# Mutations in a nanobody designed against arsenate reductase

The target was arsenate reductase from Abyssicoccus albus.

Target sequence: MMLKVYELKSCSTCKKAIKTLDDHDIPYERIDIRENPPTMDVLTHVIGLDDVDLDQMLNKRGNSYKELGLKEKLSDMAMTDVLKLMASDGMLIKRPFVYDGEQASFGFKESEFTNKWLNQ

Starting nanobody, numbered sequentially rather than by an antibody scheme: QVQLQESGGGLVQPGGSLRLSCAASGRIRSTDDVSWFRQAPGKEREFVAVADLNLVDIFYADSVQGRFTVSRDDAKNTVYLQMNSLKPEDTAVYYCAIFRNTGGRIRLTYWGQGTQVTVSA

Structure prediction before any mutation:
Amino acid sequence: MMLKVYELKSCSTCKKAIKTLDDHDIPYERIDIRENPPTMDVLTHVIGLDDVDLDQMLNKRGNSYKELGLKEKLSDMAMTDVLKLMASDGMLIKRPFVYDGEQASFGFKESEFTNKWLNQ
Amino acid sequence: QVQLQESGGGLVQPGGSLRLSCAASGRIRSTDDVSWFRQAPGKEREFVAVADLNLVDIFYADSVQGRFTVSRDDAKNTVYLQMNSLKPEDTAVYYCAIFRNTGGRIRLTYWGQGTQVTVSA
Repeated sequence: MMLKVYELKSCSTCKKAIKTLDDHDIPYERIDIRENPPTMDVLTHVIGLDDVDLDQMLNKRGNSYKELGLKEKLSDMAMTDVLKLMASDGMLIKRPFVYDGEQASFGFKESEFTNKWLNQ
Repeated sequence: QVQLQESGGGLVQPGGSLRLSCAASGRIRSTDDVSWFRQAPGKEREFVAVADLNLVDIFYADSVQGRFTVSRDDAKNTVYLQMNSLKPEDTAVYYCAIFRNTGGRIRLTYWGQGTQVTVSA
């Protein structure tokens, strides 16, 4: 499956991830995360992966997270409630969200990103 | 502290049905989510279904939507997966699992040993 990169045009972190993929000739598809957020199917698959916690997937610095009061509410919510919010509001998801149908990454730290996507 | 035991797997012809059971022992929390995953040989574990304990929100993978149904028997602390219209591509080991929220960290925390489902003529 081709890499899907959920991102925003103005996101500098996303641009770094895209440049890294371009520099290594890795094919990918760019998806606007606000217009087409990951589906419940995708999100549920990803949180079921080894070593993935929901907080790794959340954009905690964004306005949506703050306005919903998730800092105070999150510890009392079921996973399905949180994922419903993320699927309806892609701004709650850490960018870039990169997914190949089996594995995923969130945000961009160069060494972690390259190890996951370039050394396969 | 939670142990999960799946049962009900077996061999079935295409178009057939099976009902999987997941018996839980130990303390289940009100914010836990119960889920079903499956893994075919040589493939990654894939999502099948997830639900909150009251079955208010139930989500299915697209590949099983309309064919599989999650239900629960609170008296027996058991979750079921009813699988109808089975296809060869449904062949896998099926796992039930618990997602647990610990202080705002939600992750796959408990799972059983699995039960084999084989769909073959």

All structures and binding outcomes described here were predicted by computation, and none was measured in an experiment.

Round 1. D57→N, in CDR2, came out ahead of the starting design in the prediction. The aspartate had formed a salt bridge with target K84 but also lay near the negative charge of target D81. Asparagine hydrogen-bonded to both, suggesting that a neutral amide suited this mixed-charge patch, although binder D52 now sat near D81. This variant became the reference, the design on which further mutations were made and judged.

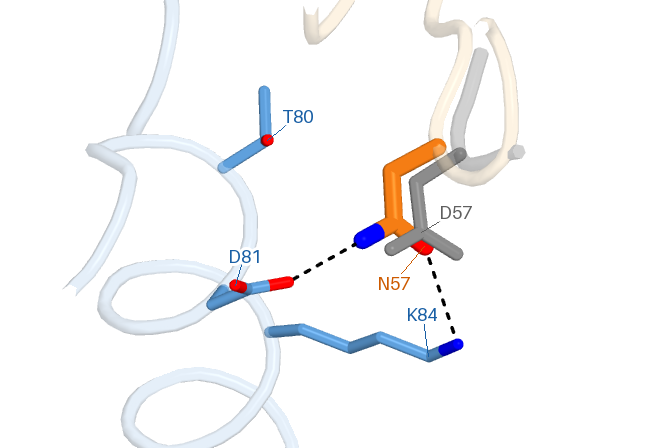
D57→N beside target T80, D81 and K84, with the old side chain in gray, the new one in orange and target residues in blue. The close-ups each come from a single predicted structure, whose polar contacts are dashed; only those that persist from model to model count as bonds in the text.

Round 2. D52→Y, also in CDR2, fell far behind the reference in the prediction. Tyrosine removed the charge near target D81 and rested against target A78. However, binder D33 lost its contact with A78, and binder R45 its hydrogen bond to the target G48 backbone. The ring may have pushed the interface out of position.

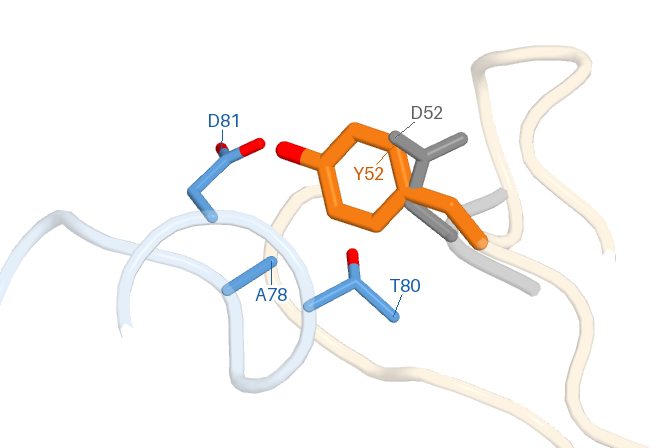
D52→Y with target A78, T80 and D81.

Round 3. With I106→D in CDR3, the prediction put the design far behind. Isoleucine had lain against target L54 and M79 and shared a backbone hydrogen bond with L54. The variant could not be placed reliably on the target, plausibly because a carboxylate is costly to bury among nonpolar side chains.

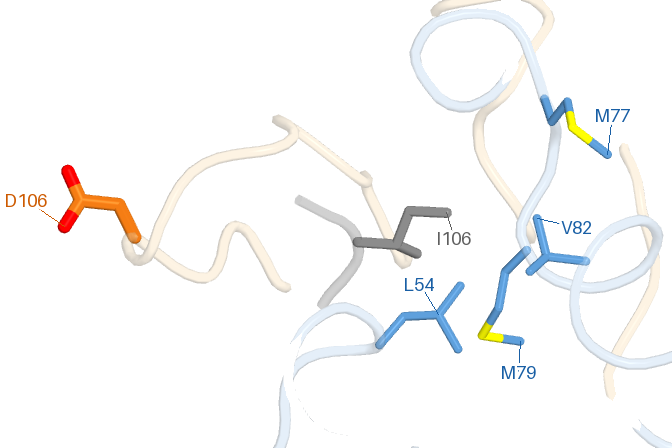
I106→D laid onto the earlier design's pose, with target L54, M77, M79 and V82.

Round 4. The CDR1 mutation D33→S came out behind in the prediction. Aspartate had contacted target A78 and M79 and hydrogen-bonded to the backbone of M79 and T80, as well as to the T80 side chain. Serine only grazed these residues and was probably too short to maintain the network.

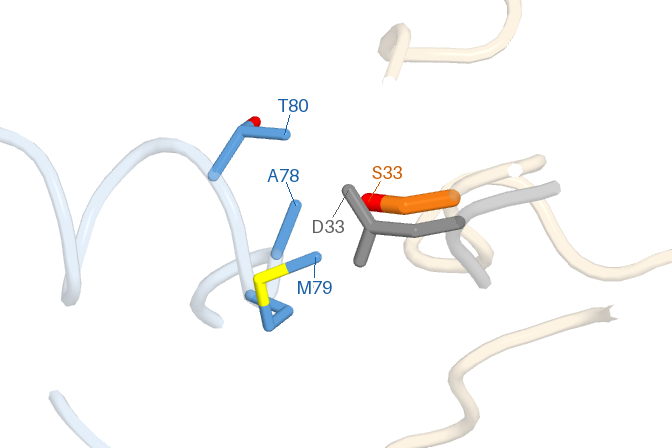
D33→S with target A78, M79 and T80.

Round 5. G103→D, in CDR3, finished about level with the reference in the prediction and was not kept. Both residues made only marginal contact with target S75, so the added charge apparently had little to act on.

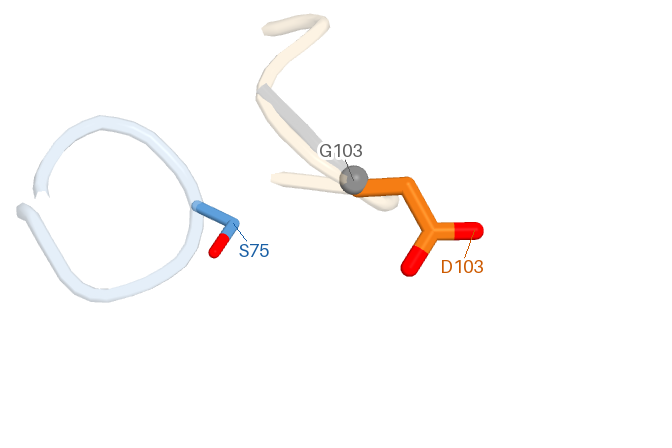
G103→D beside target S75.

Round 6. D52→E left the design behind in the prediction. The longer side chain reached target A78 and hydrogen-bonded to target T80, while binder E44 gained a contact with target E102. The negative charge remained near target D81, however, and the added contacts may not have offset the cost of accommodating a longer residue.

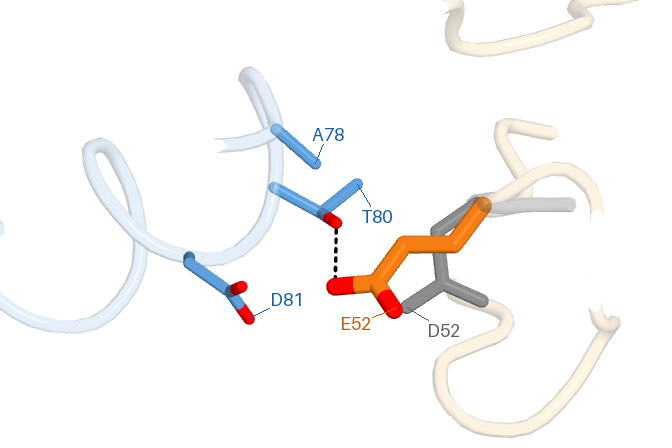
D52→E with target A78, T80 and D81.

Round 7. The pair D52→Y/G103→K came out far behind in the prediction, and no dependable model of the complex emerged. Tyrosine alone had caused a large setback in round 2 and could have accounted for this one. The effect of the lysine was not isolated.

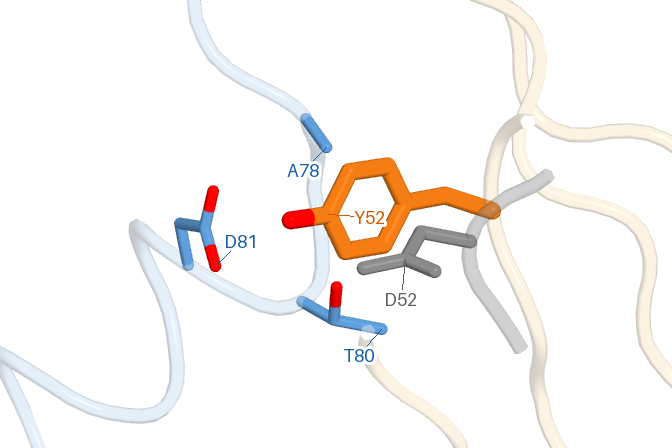
The D52→Y mutation of the pair, with target A78, T80 and D81.

Round 8. I106→H trailed far behind the reference in the prediction. Histidine hydrogen-bonded to target D53 but gave up the backbone bond to target L54 and the packing against L54 and M79. Next to it, binder R107 shifted its packing from target D53 to I47. The polar ring seemed to rearrange the loop at the expense of its hydrophobic anchor.

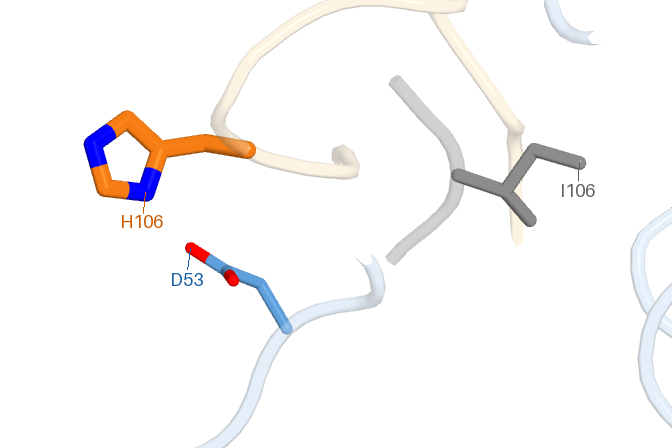
I106→H beside target D53, with the old binder laid onto the new pose.

Round 9. F99→N, in CDR3, placed the design far behind in the prediction. Phenylalanine had covered target I47, G48 and M79, of which asparagine retained only M79. In CDR1, binder T31 and D33 also lost packing along target M77 to M79. A polar amide was probably a poor match for this largely nonpolar surface.

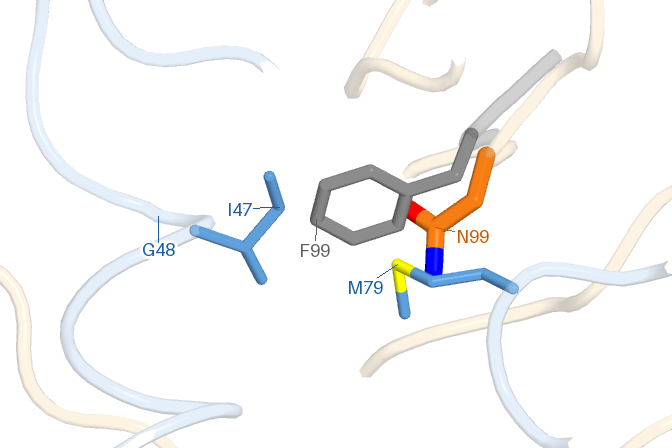
F99→N with target I47, G48 and M79.

Round 10. D52→L came out behind in the prediction. Leucine removed the charge near target D81 and touched target A78, but binder D33 lost contact with A78, and binder T31 with target D76 and M77. Tyrosine, glutamate and leucine had all reached A78 and all fallen behind, suggesting that extra size here cost more than charge repulsion did.

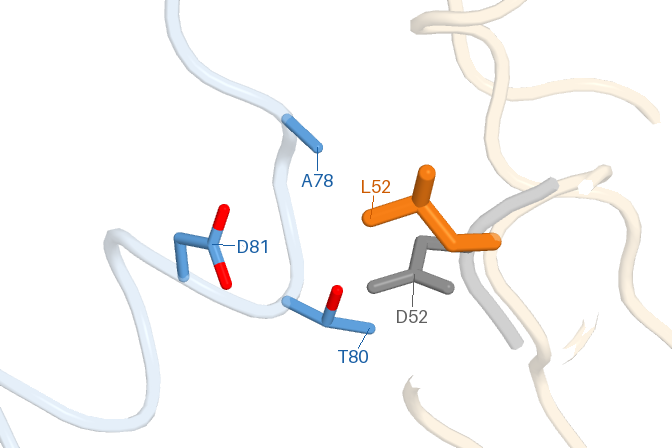
D52→L with target A78, T80 and D81.

Round 11. The prediction for G104→D, in CDR3, put it far behind. Glycine had skimmed target L74 and S75, whereas aspartate lay loosely by target D55 and K60. Binder R45 lost its hydrogen bond to target G48, and binder R107 its packing against target D53. The loop may have needed glycine's flexibility, or tolerated an acid near D55 poorly.

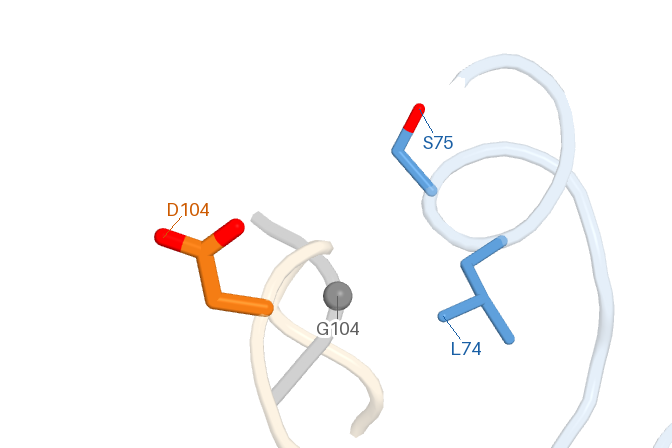
G104→D with target L74 and S75.

Round 12. D33→W ended far behind in the prediction, with no credible placement on the target. A bulky indole could not reproduce the hydrogen bonds that aspartate accepted from target M79 and T80. Together with the serine result, this pointed to a need for aspartate's particular reach and chemistry.

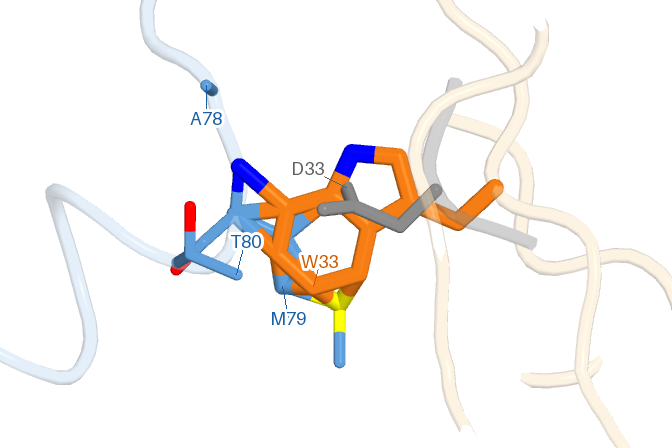
D33→W with target A78, M79 and T80.

Round 13. F99→V fell behind the reference in the prediction. Valine kept the contact with target M79, which binder V50 now touched too, but no longer reached target I47 or G48. Its nonpolar character may explain why the setback was smaller than with asparagine.

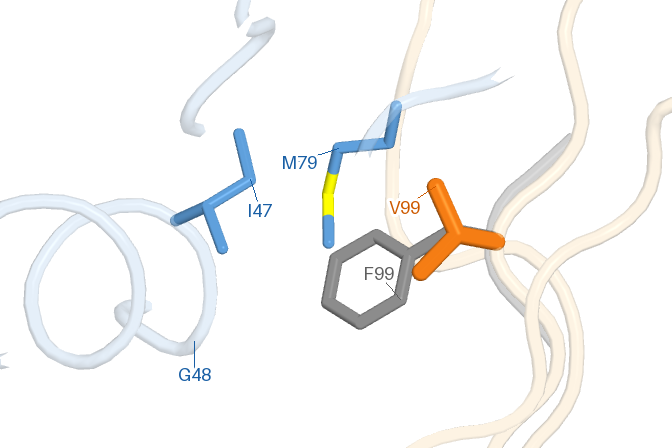
F99→V with target I47, G48 and M79.

Round 14. V34→F/F59→A, in CDR1 and CDR2 respectively, came out ahead in the prediction. Position 34 had no consistent target contact before or after. At position 59, alanine retained the ring's contact with target M40 but not with T80. Binder F99 gained target T44, while binder T31 and D33 lost packing against target D76 and A78 respectively. These contacts did not readily explain the gain, and neither mutation was tested alone. Both were carried into the new reference.

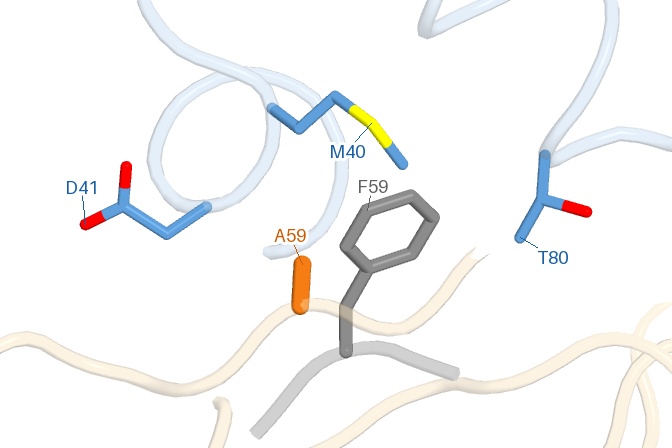
The F59→A mutation of the pair, with target M40, D41 and T80.

Round 15. I106→L dropped far behind the new reference in the prediction. Leucine kept the backbone bond to target L54 and the packing against L54 and M79, and it added target L74 and V82. Binder F99 lost contact with target G48. The contacts did not account for so large a setback, though isoleucine's branching close to the backbone may have helped shape the loop.

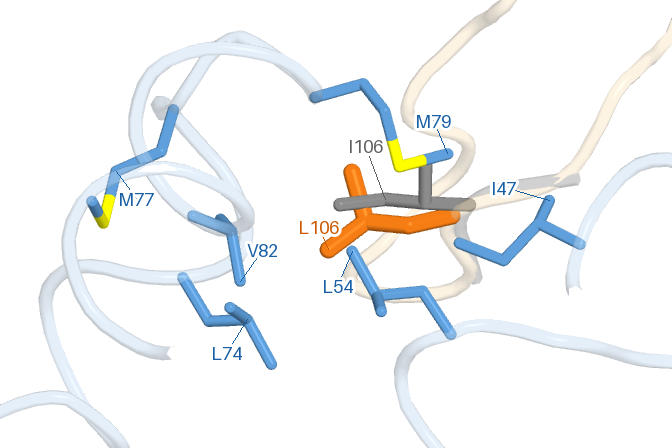
I106→L with target I47, L54, L74, M77, M79 and V82.

Round 16. F99→G moved the design ahead in the prediction and was added to the reference. The ring's contacts with target T44, I47, G48 and M79 gave way to a faint touch on M79. Binder F37 now met target T44 and H45, and the backbone of binder I106 hydrogen-bonded to target D55, although binder T31, V50 and L108 each lost a contact. Removing the side chain entirely may have let the surfaces settle in a way that asparagine and valine did not. Those two were tested before V34→F/F59→A, so the changed background could also have mattered.

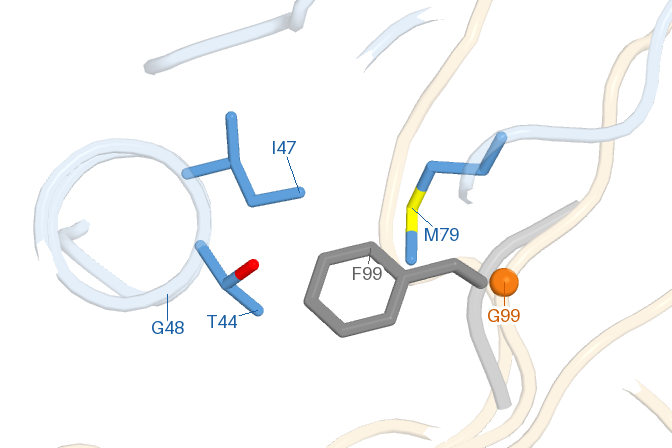
F99→G with target T44, I47, G48 and M79.

Round 17. N101→H, in CDR3, came out behind in the prediction. Asparagine had hydrogen-bonded to the backbone of target L74 and M77 while touching S75. Histidine lay against L74 and S75 but kept only the bond to L74. Binder T31 and F37 also lost contact with target A78 and H45 respectively. The amide was probably better shaped to bridge the two backbone sites.

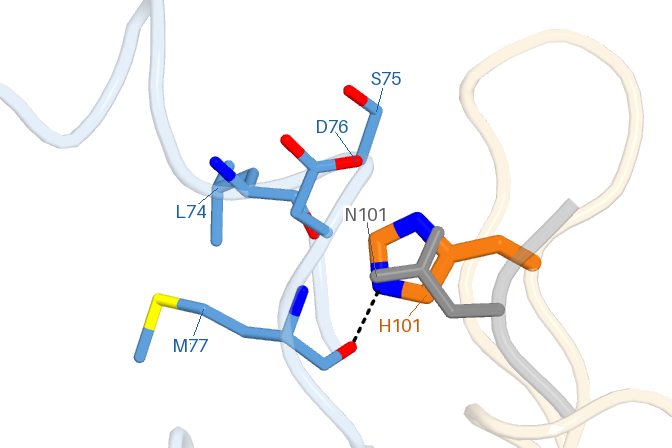
N101→H with target L74, S75, D76 and M77.

The best design was the reference from round 16, carrying V34→F/D57→N/F59→A/F99→G. It came out far ahead of the starting nanobody in the prediction, and its interface was modelled with confidence.

Final sequence: QVQLQESGGGLVQPGGSLRLSCAASGRIRSTDDFSWFRQAPGKEREFVAVADLNLVNIAYADSVQGRFTVSRDDAKNTVYLQMNSLKPEDTAVYYCAIGRNTGGRIRLTYWGQGTQVTVSA

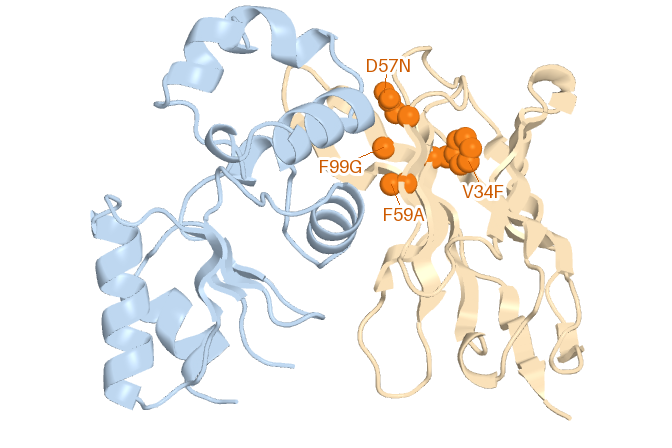
The whole final complex, with the target in pale blue, the binder in pale orange and side chains that differ from the start as orange spheres.

Overall, the predictions favored a binder that combined a closely fitted hydrophobic anchor with hydrogen bonds to the target's backbone. Binder I106 supplied the anchor against target L54, L74, M79 and V82, and even leucine was a poor substitute. Binder D33 provided a carboxylate for target M79 and T80, N101 an amide for target L74 and M77, and N57 a neutral partner for target D81 and K84. The final model also set framework aromatics F37 and F47 against target T44 and H45, and paired binder R45 with target D50 and binder R105 and R107 with target D53, though these positions were never varied.

The predictions also favored glycine at binder position 104 and, alongside F34 and A59, at position 99. They disfavored larger residues at 52, asparagine or valine in place of F99, and every replacement tried at 33, 101 and 106. Additional contacts alone were a poor guide to predicted binding, which appeared to depend more on side chains of the appropriate size and shape.